Student: How does a small helical binder hold a site where aromatic side chains lie among charged groups and exposed backbone? It has to cover the rings without stranding polar atoms.

The target is a bacterial DUF4406 domain-containing protein: MKVYIAGKITGNPDYKRQFLDAERYLKSQGHITMNPAVLPAGFEHHEYMTICFAMINVCDAVYFLHNWTVSIGARMEFDHAKSIEKILIFQVVERLESPLPSHMYDNPVFLEVGMNAES

The starting binder has 71 residues: QKRIGNLPFSEKNLEALARSILLDLKEQGYSDEEFEKAAEKEFEEIAKGFSPKAKKALRKAFERTKREFLQ

The predicted pose of the binder on its target:
């Protein structure tokens, strides 16, 4: 699928890593990614929203990072994607604090729409 | 493969949505009572525009996940 990544950018000093990790995960699952974190700084919020809505419009799905609910932009993207019936997919967050890697590929929606029809 | 509205009904995806809402609220520092009130308000906001079937499924996952946060 073509998958747009949504999450907190403004006020999040770790956003580039979080969006890159999501991009790597989605690509490992055989998806094409649209990653807005690569957009240059210096535009107004409404200009980013115009660009990002167009990105969502050409995608099949939106993948929401777990911090998306505190982001005004990501909430607007949620409402937009919902209104145009895009597939809404949410990052799985590990419940326990652990030094081990997260289980991002545990999201069963990708398994359900992937190559495995018998699952 | 049949689409079921604009929210896949997989248990893991519904739980992930519910958890994203509840983690945000937990970070706000609410008391348990304030947390439950805020959680209900956020559920209503997020669930707007979903089909009745999607709302019911999300409600089930949300209530189960909320109990984990109140333990």
């Amino acid at each position: 699928m073509k998958v747009y990544i949504a999450g907190k950018i403004t006020g999040n000093p770790d956003y580039k890593r979080q969006f890159l990790d999501a991009e790597r995960y989605l690509k490992s699952q055989g998806h094409i990614t649209m990653n807005p974190a690569v957009l240059p700084a210096g535009f107004e919020h409404h200009e980013y929203m115009t660009i990002c809505f167009a990105m969502i419009n050409v995608c099949d799905a939106v993948y929401f990072l777990h911090n998306w609910t505190v982001s005004i932009g990501a909430r607007m993207e949620f409402d937009h994607a919902k209104s145009i019936e895009k597939i809404l997919i949410f990052q799985v967050v590990e419940r326990l604090e652990s030094p081990l890697p997260s289980h991002m590929y545990d999201n069963p929606v990708f398994l359900e729409v992937g190559m495995n029809a018998e699952s | 493969q049949k689409r079921i509205g604009n929210l896949p009904f997989s248990e893991k995806n519904l739980e992930a949505l519910a958890r994203s809402i509840l983690l945000d609220l937990k970070e706000q520092g609410y008391s348990d009572e304030e947390f439950e009130k805020a959680a209900e308000k956020e559920f209503e906001e997020i669930a707007k525009g979903f089909s009745p079937k999607a709302k019911k499924a999300l409600r089930k996952a949300f209530e189960r996940t909320k109990r984990e946060f109140l333990q």

Tutor: Its first helix lies against target Phe90 and Trp68, while its second reaches target Arg75, Phe78 and Lys82. All structures and binding outcomes here are computed, not measured. Each step edits the parent sequence, the best design so far.

Student: Take binder Arg3 to Asn with Asn13 to Gln. Arg3 grazes target Ile87; Asn13 hydrogen-bonds to the backbone of target Leu88 and Phe90 and touches Val109. Which way does affinity move?

Tutor: Sharply downward, the model predicts. Asn3 brushes target Glu85, and Gln13 keeps only the Phe90 bond. The lost bond may matter, but the edits come together.

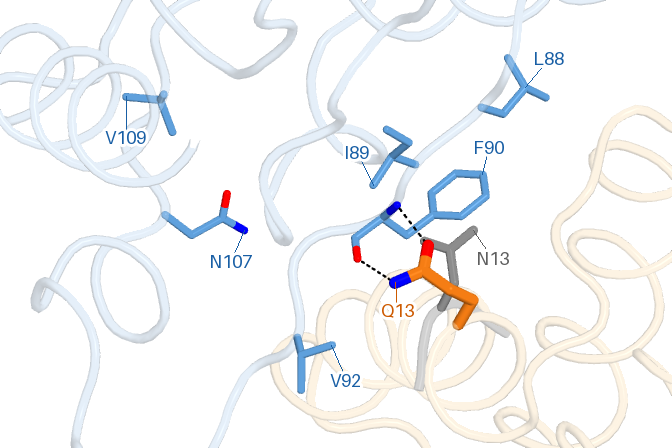
Asn13 to Gln near target Leu88 and Phe90, with the old side chain gray, the new one orange and target residues blue. Here and below, any dashes link polar atoms that lie close in one sampled model; only those that persist from model to model count as bonds in the text.

Student: Do Ser10 to Leu and Ile46 to Trp weaken binding? Ser10 skims target Pro108 and Val109; Ile46 rests on target Trp68 and Phe78, its backbone bonding to Lys82.

Tutor: Yes, greatly, in the prediction. No reliable pose emerges. Tryptophan may crowd the target's rings, though Leu10 could contribute.

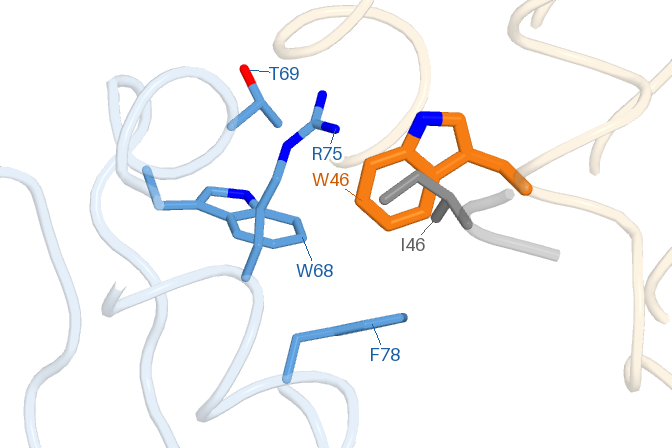
Ile46 to Trp near target Trp68 and Phe78.

Student: Is binding preserved with Asn13 to Gln alone, replacing the residue that makes those two backbone bonds?

Tutor: No, predicted binding falls steeply. Gln13 bonds only to target Phe90, and the binder shifts, separating its Ser20 from target Trp68 and its Phe50 from target Phe78. An extra methylene apparently misplaces the amide in this pose.

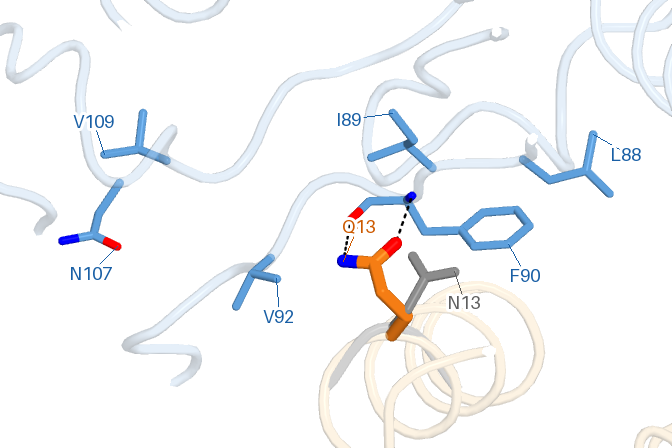
Asn13 to Gln beside target Leu88, Ile89 and Phe90.

Student: Glu68, in the binder's third helix, lies against target Arg95. True or false: Glu68 to Tyr binds less tightly.

Tutor: True, as modelled. The pose moves and Tyr68 finds no lasting partner. A negative charge probably suits the arginine's neighborhood.

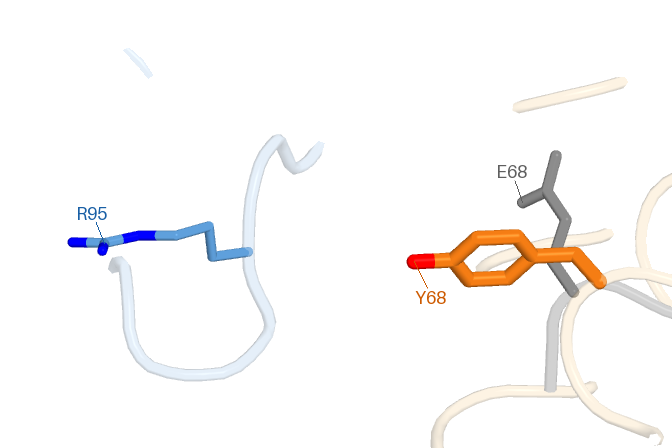
Glu68 to Tyr near target Arg95.

Student: Gln1, at the binder's tip, has no steady target contact. Would Gln1 to Ala make the complex more or less stable?

Tutor: Less stable, by prediction. The pose shifts, but Ala1 makes no steady contact either, so contacts don't explain it.

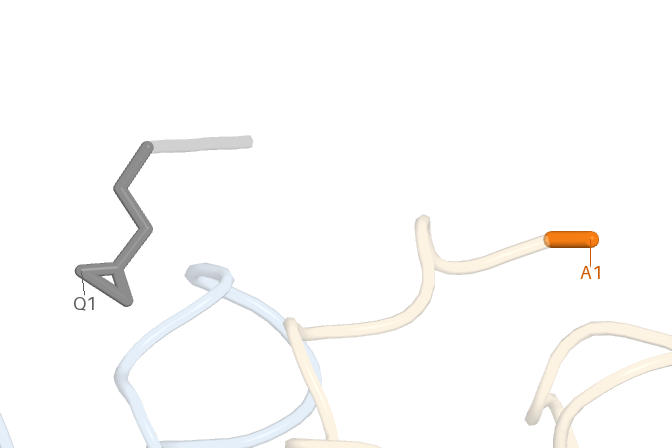
Gln1 to Ala, with no target residue close enough to draw.

Student: Where does affinity go with Leu17 to Phe and Glu45 to Gln? Leu17 sits on target Phe90, and Glu45 lightly touches target Arg75 and Lys82.

Tutor: Far downward, we would expect, and the binder's placement becomes uncertain. Either a bulkier ring or the loss of an acid near two basic residues could be responsible.

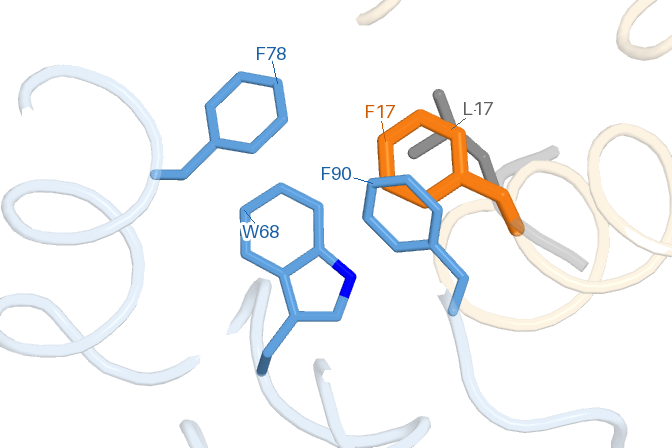
Leu17 to Phe, overlaid on the parent pose near target Trp68, Phe78 and Phe90.

Student: Do Asn6 to Asp and Leu17 to Ile give a weaker binder? Asn6 bonds to target Lys82's backbone and touches Glu85; Leu17 meets target Phe90.

Tutor: A much weaker one, computationally, without a dependable pose. Aspartate may repel target Glu85, and isoleucine branches closer to the backbone than leucine. Their effects can't be separated.

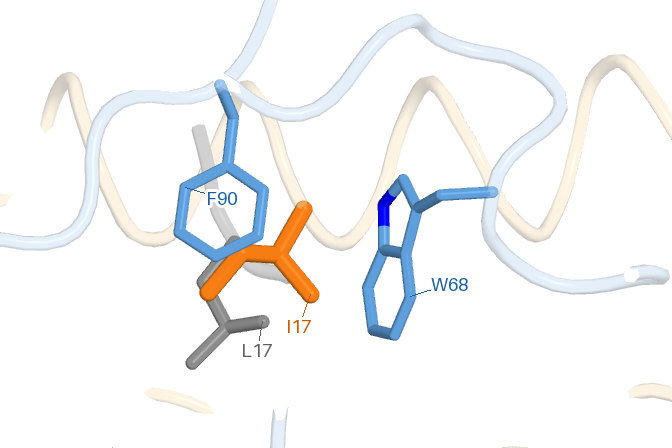
Leu17 to Ile near target Trp68 and Phe90.

Student: Does binding survive Gln1 to Tyr, at that free tip?

Tutor: It is predicted to decline. Again the pose changes with no steady contact at this position, leaving the cause unclear.

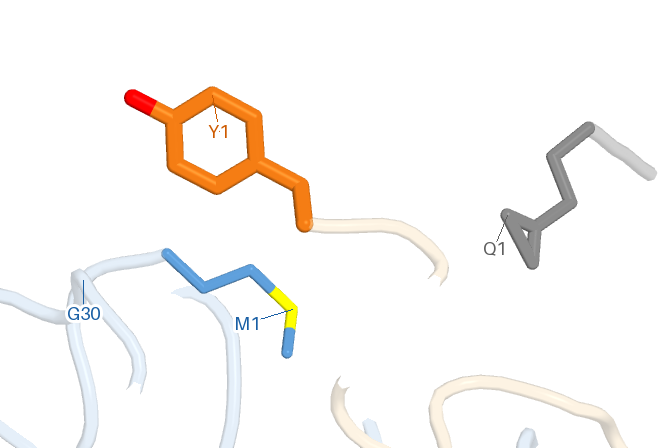
Gln1 to Tyr near target Met1 and Gly30.

Student: True or false: Leu17 to Lys, replacing the leucine on target Phe90, loosens binding.

Tutor: True, and by a wide predicted margin. The model cannot place the binder confidently. Putting a charge against aromatic rings likely costs hydration that nothing repays.

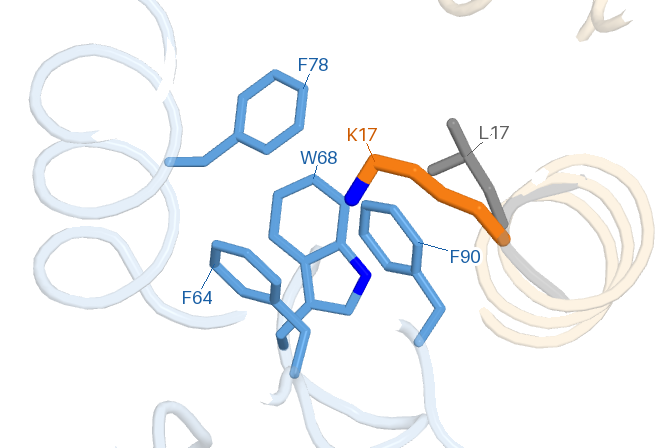
Leu17 to Lys, overlaid on the parent pose near target Trp68, Phe78 and Phe90.

Student: How stable is the complex with Asp24 to Asn and Phe69 to Glu? Asp24 touches target Val70; binder Phe69 has no steady target contact.

Tutor: More stable, the model says, so both edits enter the parent sequence. Asn24 keeps target Val70 and bonds to Thr69 and the backbone of His66; binder Glu69 stays free. As the pose shifts, binder Ser20 trades target Trp68 for His66's backbone, and binder Arg19 bonds to target Val93's backbone. Asparagine can donate hydrogen bonds where aspartate cannot, a plausible advantage, though neither edit is isolated.

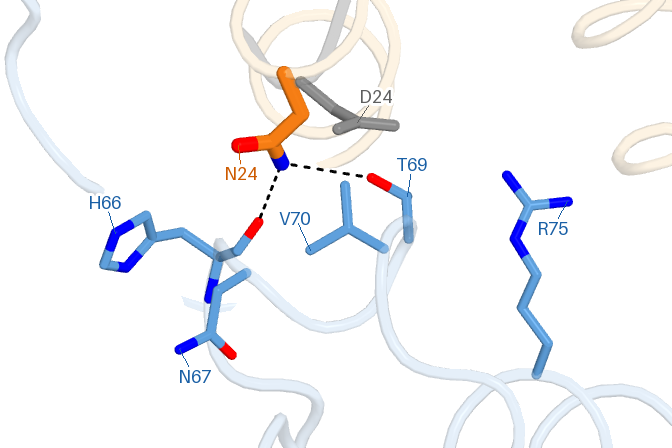
Asp24 to Asn beside target His66, Thr69 and Val70.

Student: Leu17 now touches both target Trp68 and Phe90. Which direction does Leu17 to Val send affinity?

Tutor: Steeply downward, by prediction. Val17 reaches only Phe90, the pose moves, and binder Pro8 leaves target Ile87. Valine seems too short to span both rings, so being hydrophobic is probably not enough.

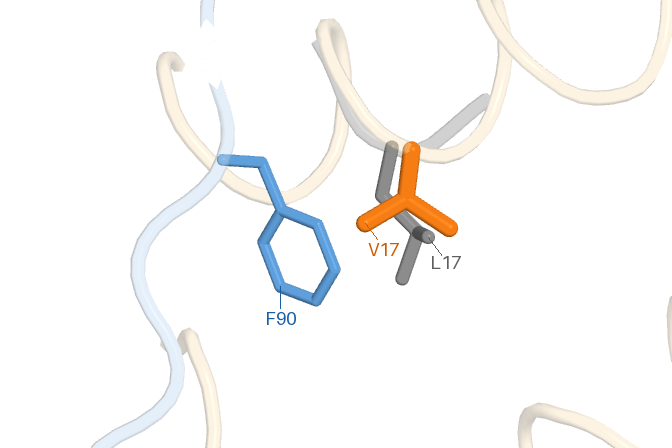
Leu17 to Val beside target Phe90.

Student: Is binding weaker with Ala16 to Trp and Ile21 to Asn? Ala16 nestles against target Phe90 and Val92, while Ile21 grazes target Thr69.

Tutor: Far weaker, as computed, with no trustworthy pose. Tryptophan may not fit alanine's space, and asparagine may unsettle the first helix.

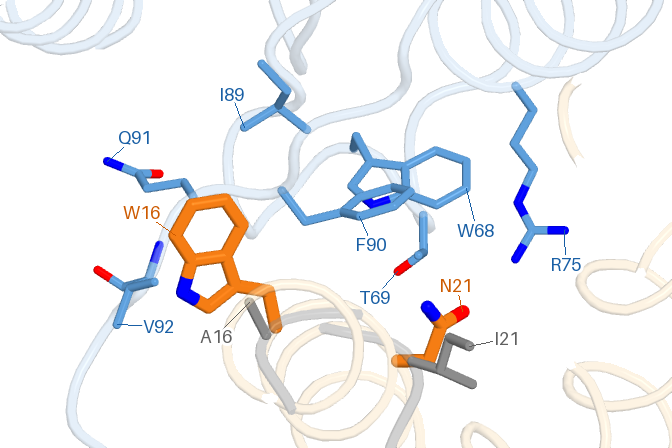
Ala16 to Trp and Ile21 to Asn, overlaid on the parent pose near target Thr69, Phe90 and Val92.

Student: Is binding preserved with Pro8 to Glu and Leu23 to Phe? Pro8 touches target Ile87 and Leu88; Leu23 has no regular target partner.

Tutor: Essentially preserved, the model suggests, and the parent sequence stays. Glu8 loses the proline's contacts, while Phe23 settles against target Val93, Arg95 and Leu96. Gain and loss may cancel.

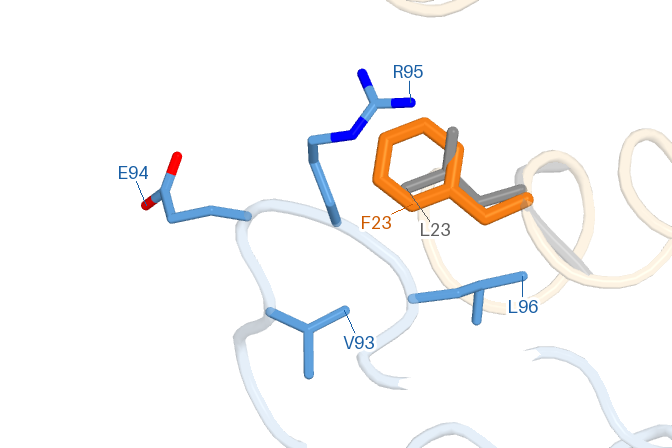
Leu23 to Phe beside target Val93, Arg95 and Leu96.

Student: Binder Lys48 bonds through its backbone to target Lys82, which binder Phe50 also touches. True or false: Lys48 to Tyr with Phe50 to Met binds less tightly.

Tutor: True, much less tightly in the prediction. Tyr48 keeps the backbone bond, but Met50 loses contact, and binder Asn24 lets go of target His66. The phenyl ring may help seat this loop, though either edit could be at fault.

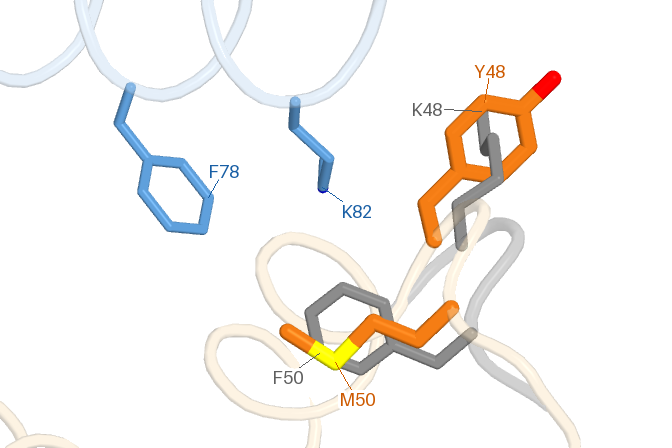
Lys48 to Tyr and Phe50 to Met near target Phe78 and Lys82.

Student: In the current parent sequence, Asn13 bonds to the backbone of target Leu88 and Phe90. Would Asn13 to Gln raise or lower stability?

Tutor: It raises predicted stability and is carried forward. Gln13 keeps the Phe90 bond and leans on target Ile89. The binder shifts: its Ser20 adds a bond to target His66, its Ile46 reaches target Arg75, and its Pro8 leaves target Ile87. This edit hurt before Asn24 and Glu69 arrived, so their altered pose presumably accommodates the longer side chain.

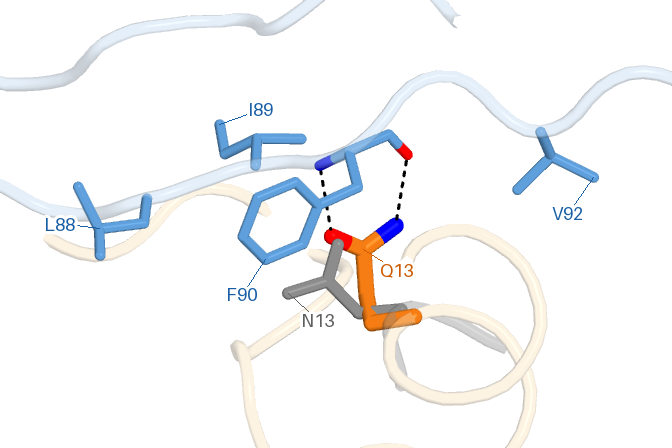
Asn13 to Gln near target Ile89 and Phe90.

Student: Which way does affinity shift with Leu17 to Phe and Ser20 to Gln? Leu17 spans target Trp68 and Phe90; Ser20 bonds to target His66's side chain and backbone, and through its own backbone to Thr69.

Tutor: Far downward, as modelled, with no convincing pose. Both replacements are larger, and either might push the helix away.

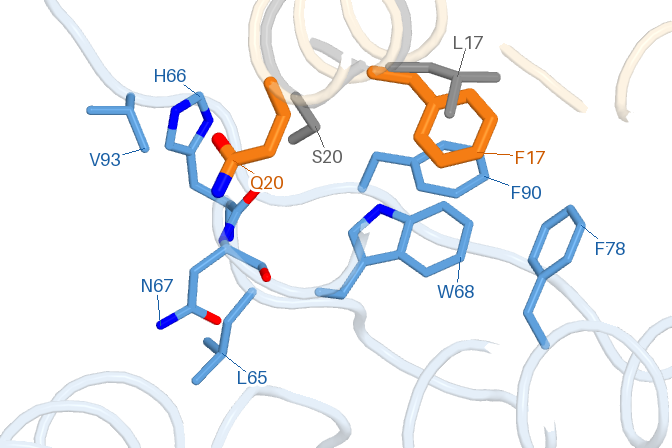
Leu17 to Phe and Ser20 to Gln, overlaid on the parent pose near target His66, Trp68 and Phe90.

Student: Does Ala16 to Gly, removing the methyl against target Phe90 and Val92, weaken binding?

Tutor: Yes, the predicted loss is large. Gly16 merely brushes target Gln91. The pose shifts, breaking binder Gln13's bond to target Phe90 and bonds from binder Ser20 and Asn24 to target His66. The methyl probably both fills space and steadies the helix.

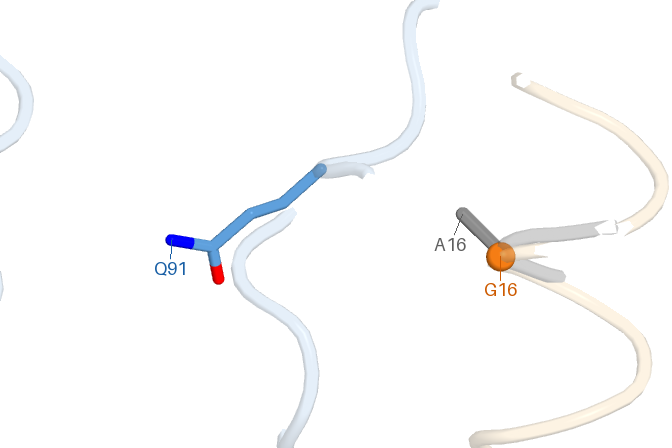
Ala16 to Gly near target Gln91.

Student: Is binding preserved with Lys2 to Phe and Ile46 to Lys? Lys2 has no steady target contact; Ile46 touches target Trp68, Arg75 and Phe78, with its backbone bonded to Lys82.

Tutor: No, it is predicted to drop greatly, and the pose is unresolved. Lysine would bring positive charge among rings and basic residues, although Phe2 may also matter.

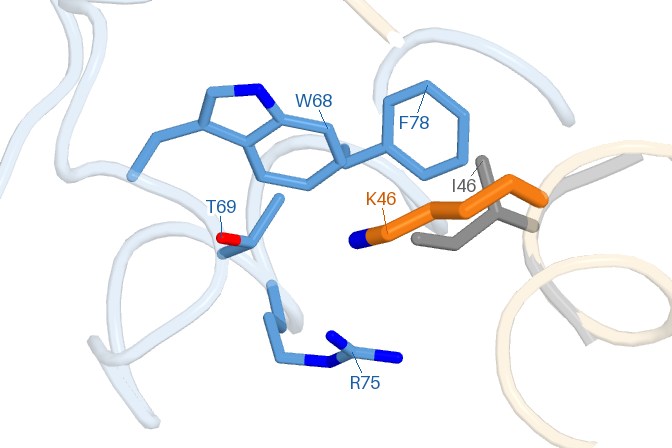
Ile46 to Lys, overlaid on the parent pose near target Trp68, Arg75 and Phe78.

Student: Which design comes out best?

Tutor: The one carrying Asn13 to Gln, Asp24 to Asn and Phe69 to Glu. It is predicted to bind far better than the start, with a confidently modelled interface.

Its sequence is: QKRIGNLPFSEKQLEALARSILLNLKEQGYSDEEFEKAAEKEFEEIAKGFSPKAKKALRKAFERTKREELQ

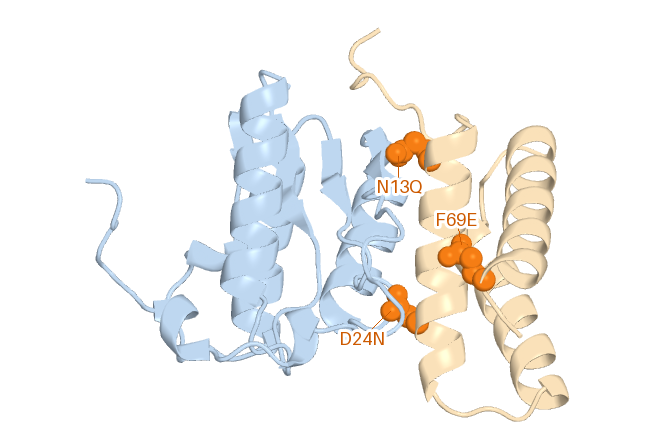
The final complex, with the target pale blue, the binder pale orange and changed side chains as orange spheres.

Student: What does this target want from a binder?

Tutor: The predictions favor a closely fitted first helix: small Ala16 against target Phe90 and Val92, and Leu17 spanning target Trp68 and Phe90. Around them sit hydrogen-bonding binder residues, with Arg19 at target Val93, and Ser20 and Asn24 at target His66 and Thr69. Gln13 suits target Phe90's backbone, but is favored only once Asn24 and Glu69 are present.

On the second helix, hydrophobic Ile46 covers target Trp68 and Phe78, while acidic Glu42 and Glu45 form salt bridges with target Arg75. The backbones of binder Ile46 and Lys48 hold target Lys82.

The predictions argue against glycine at binder position 16 and a shorter or charged residue at 17. Extra bulk at 16, 17, 20 or 46, and lysine at 46, also look unfavorable, though that evidence comes only from paired edits.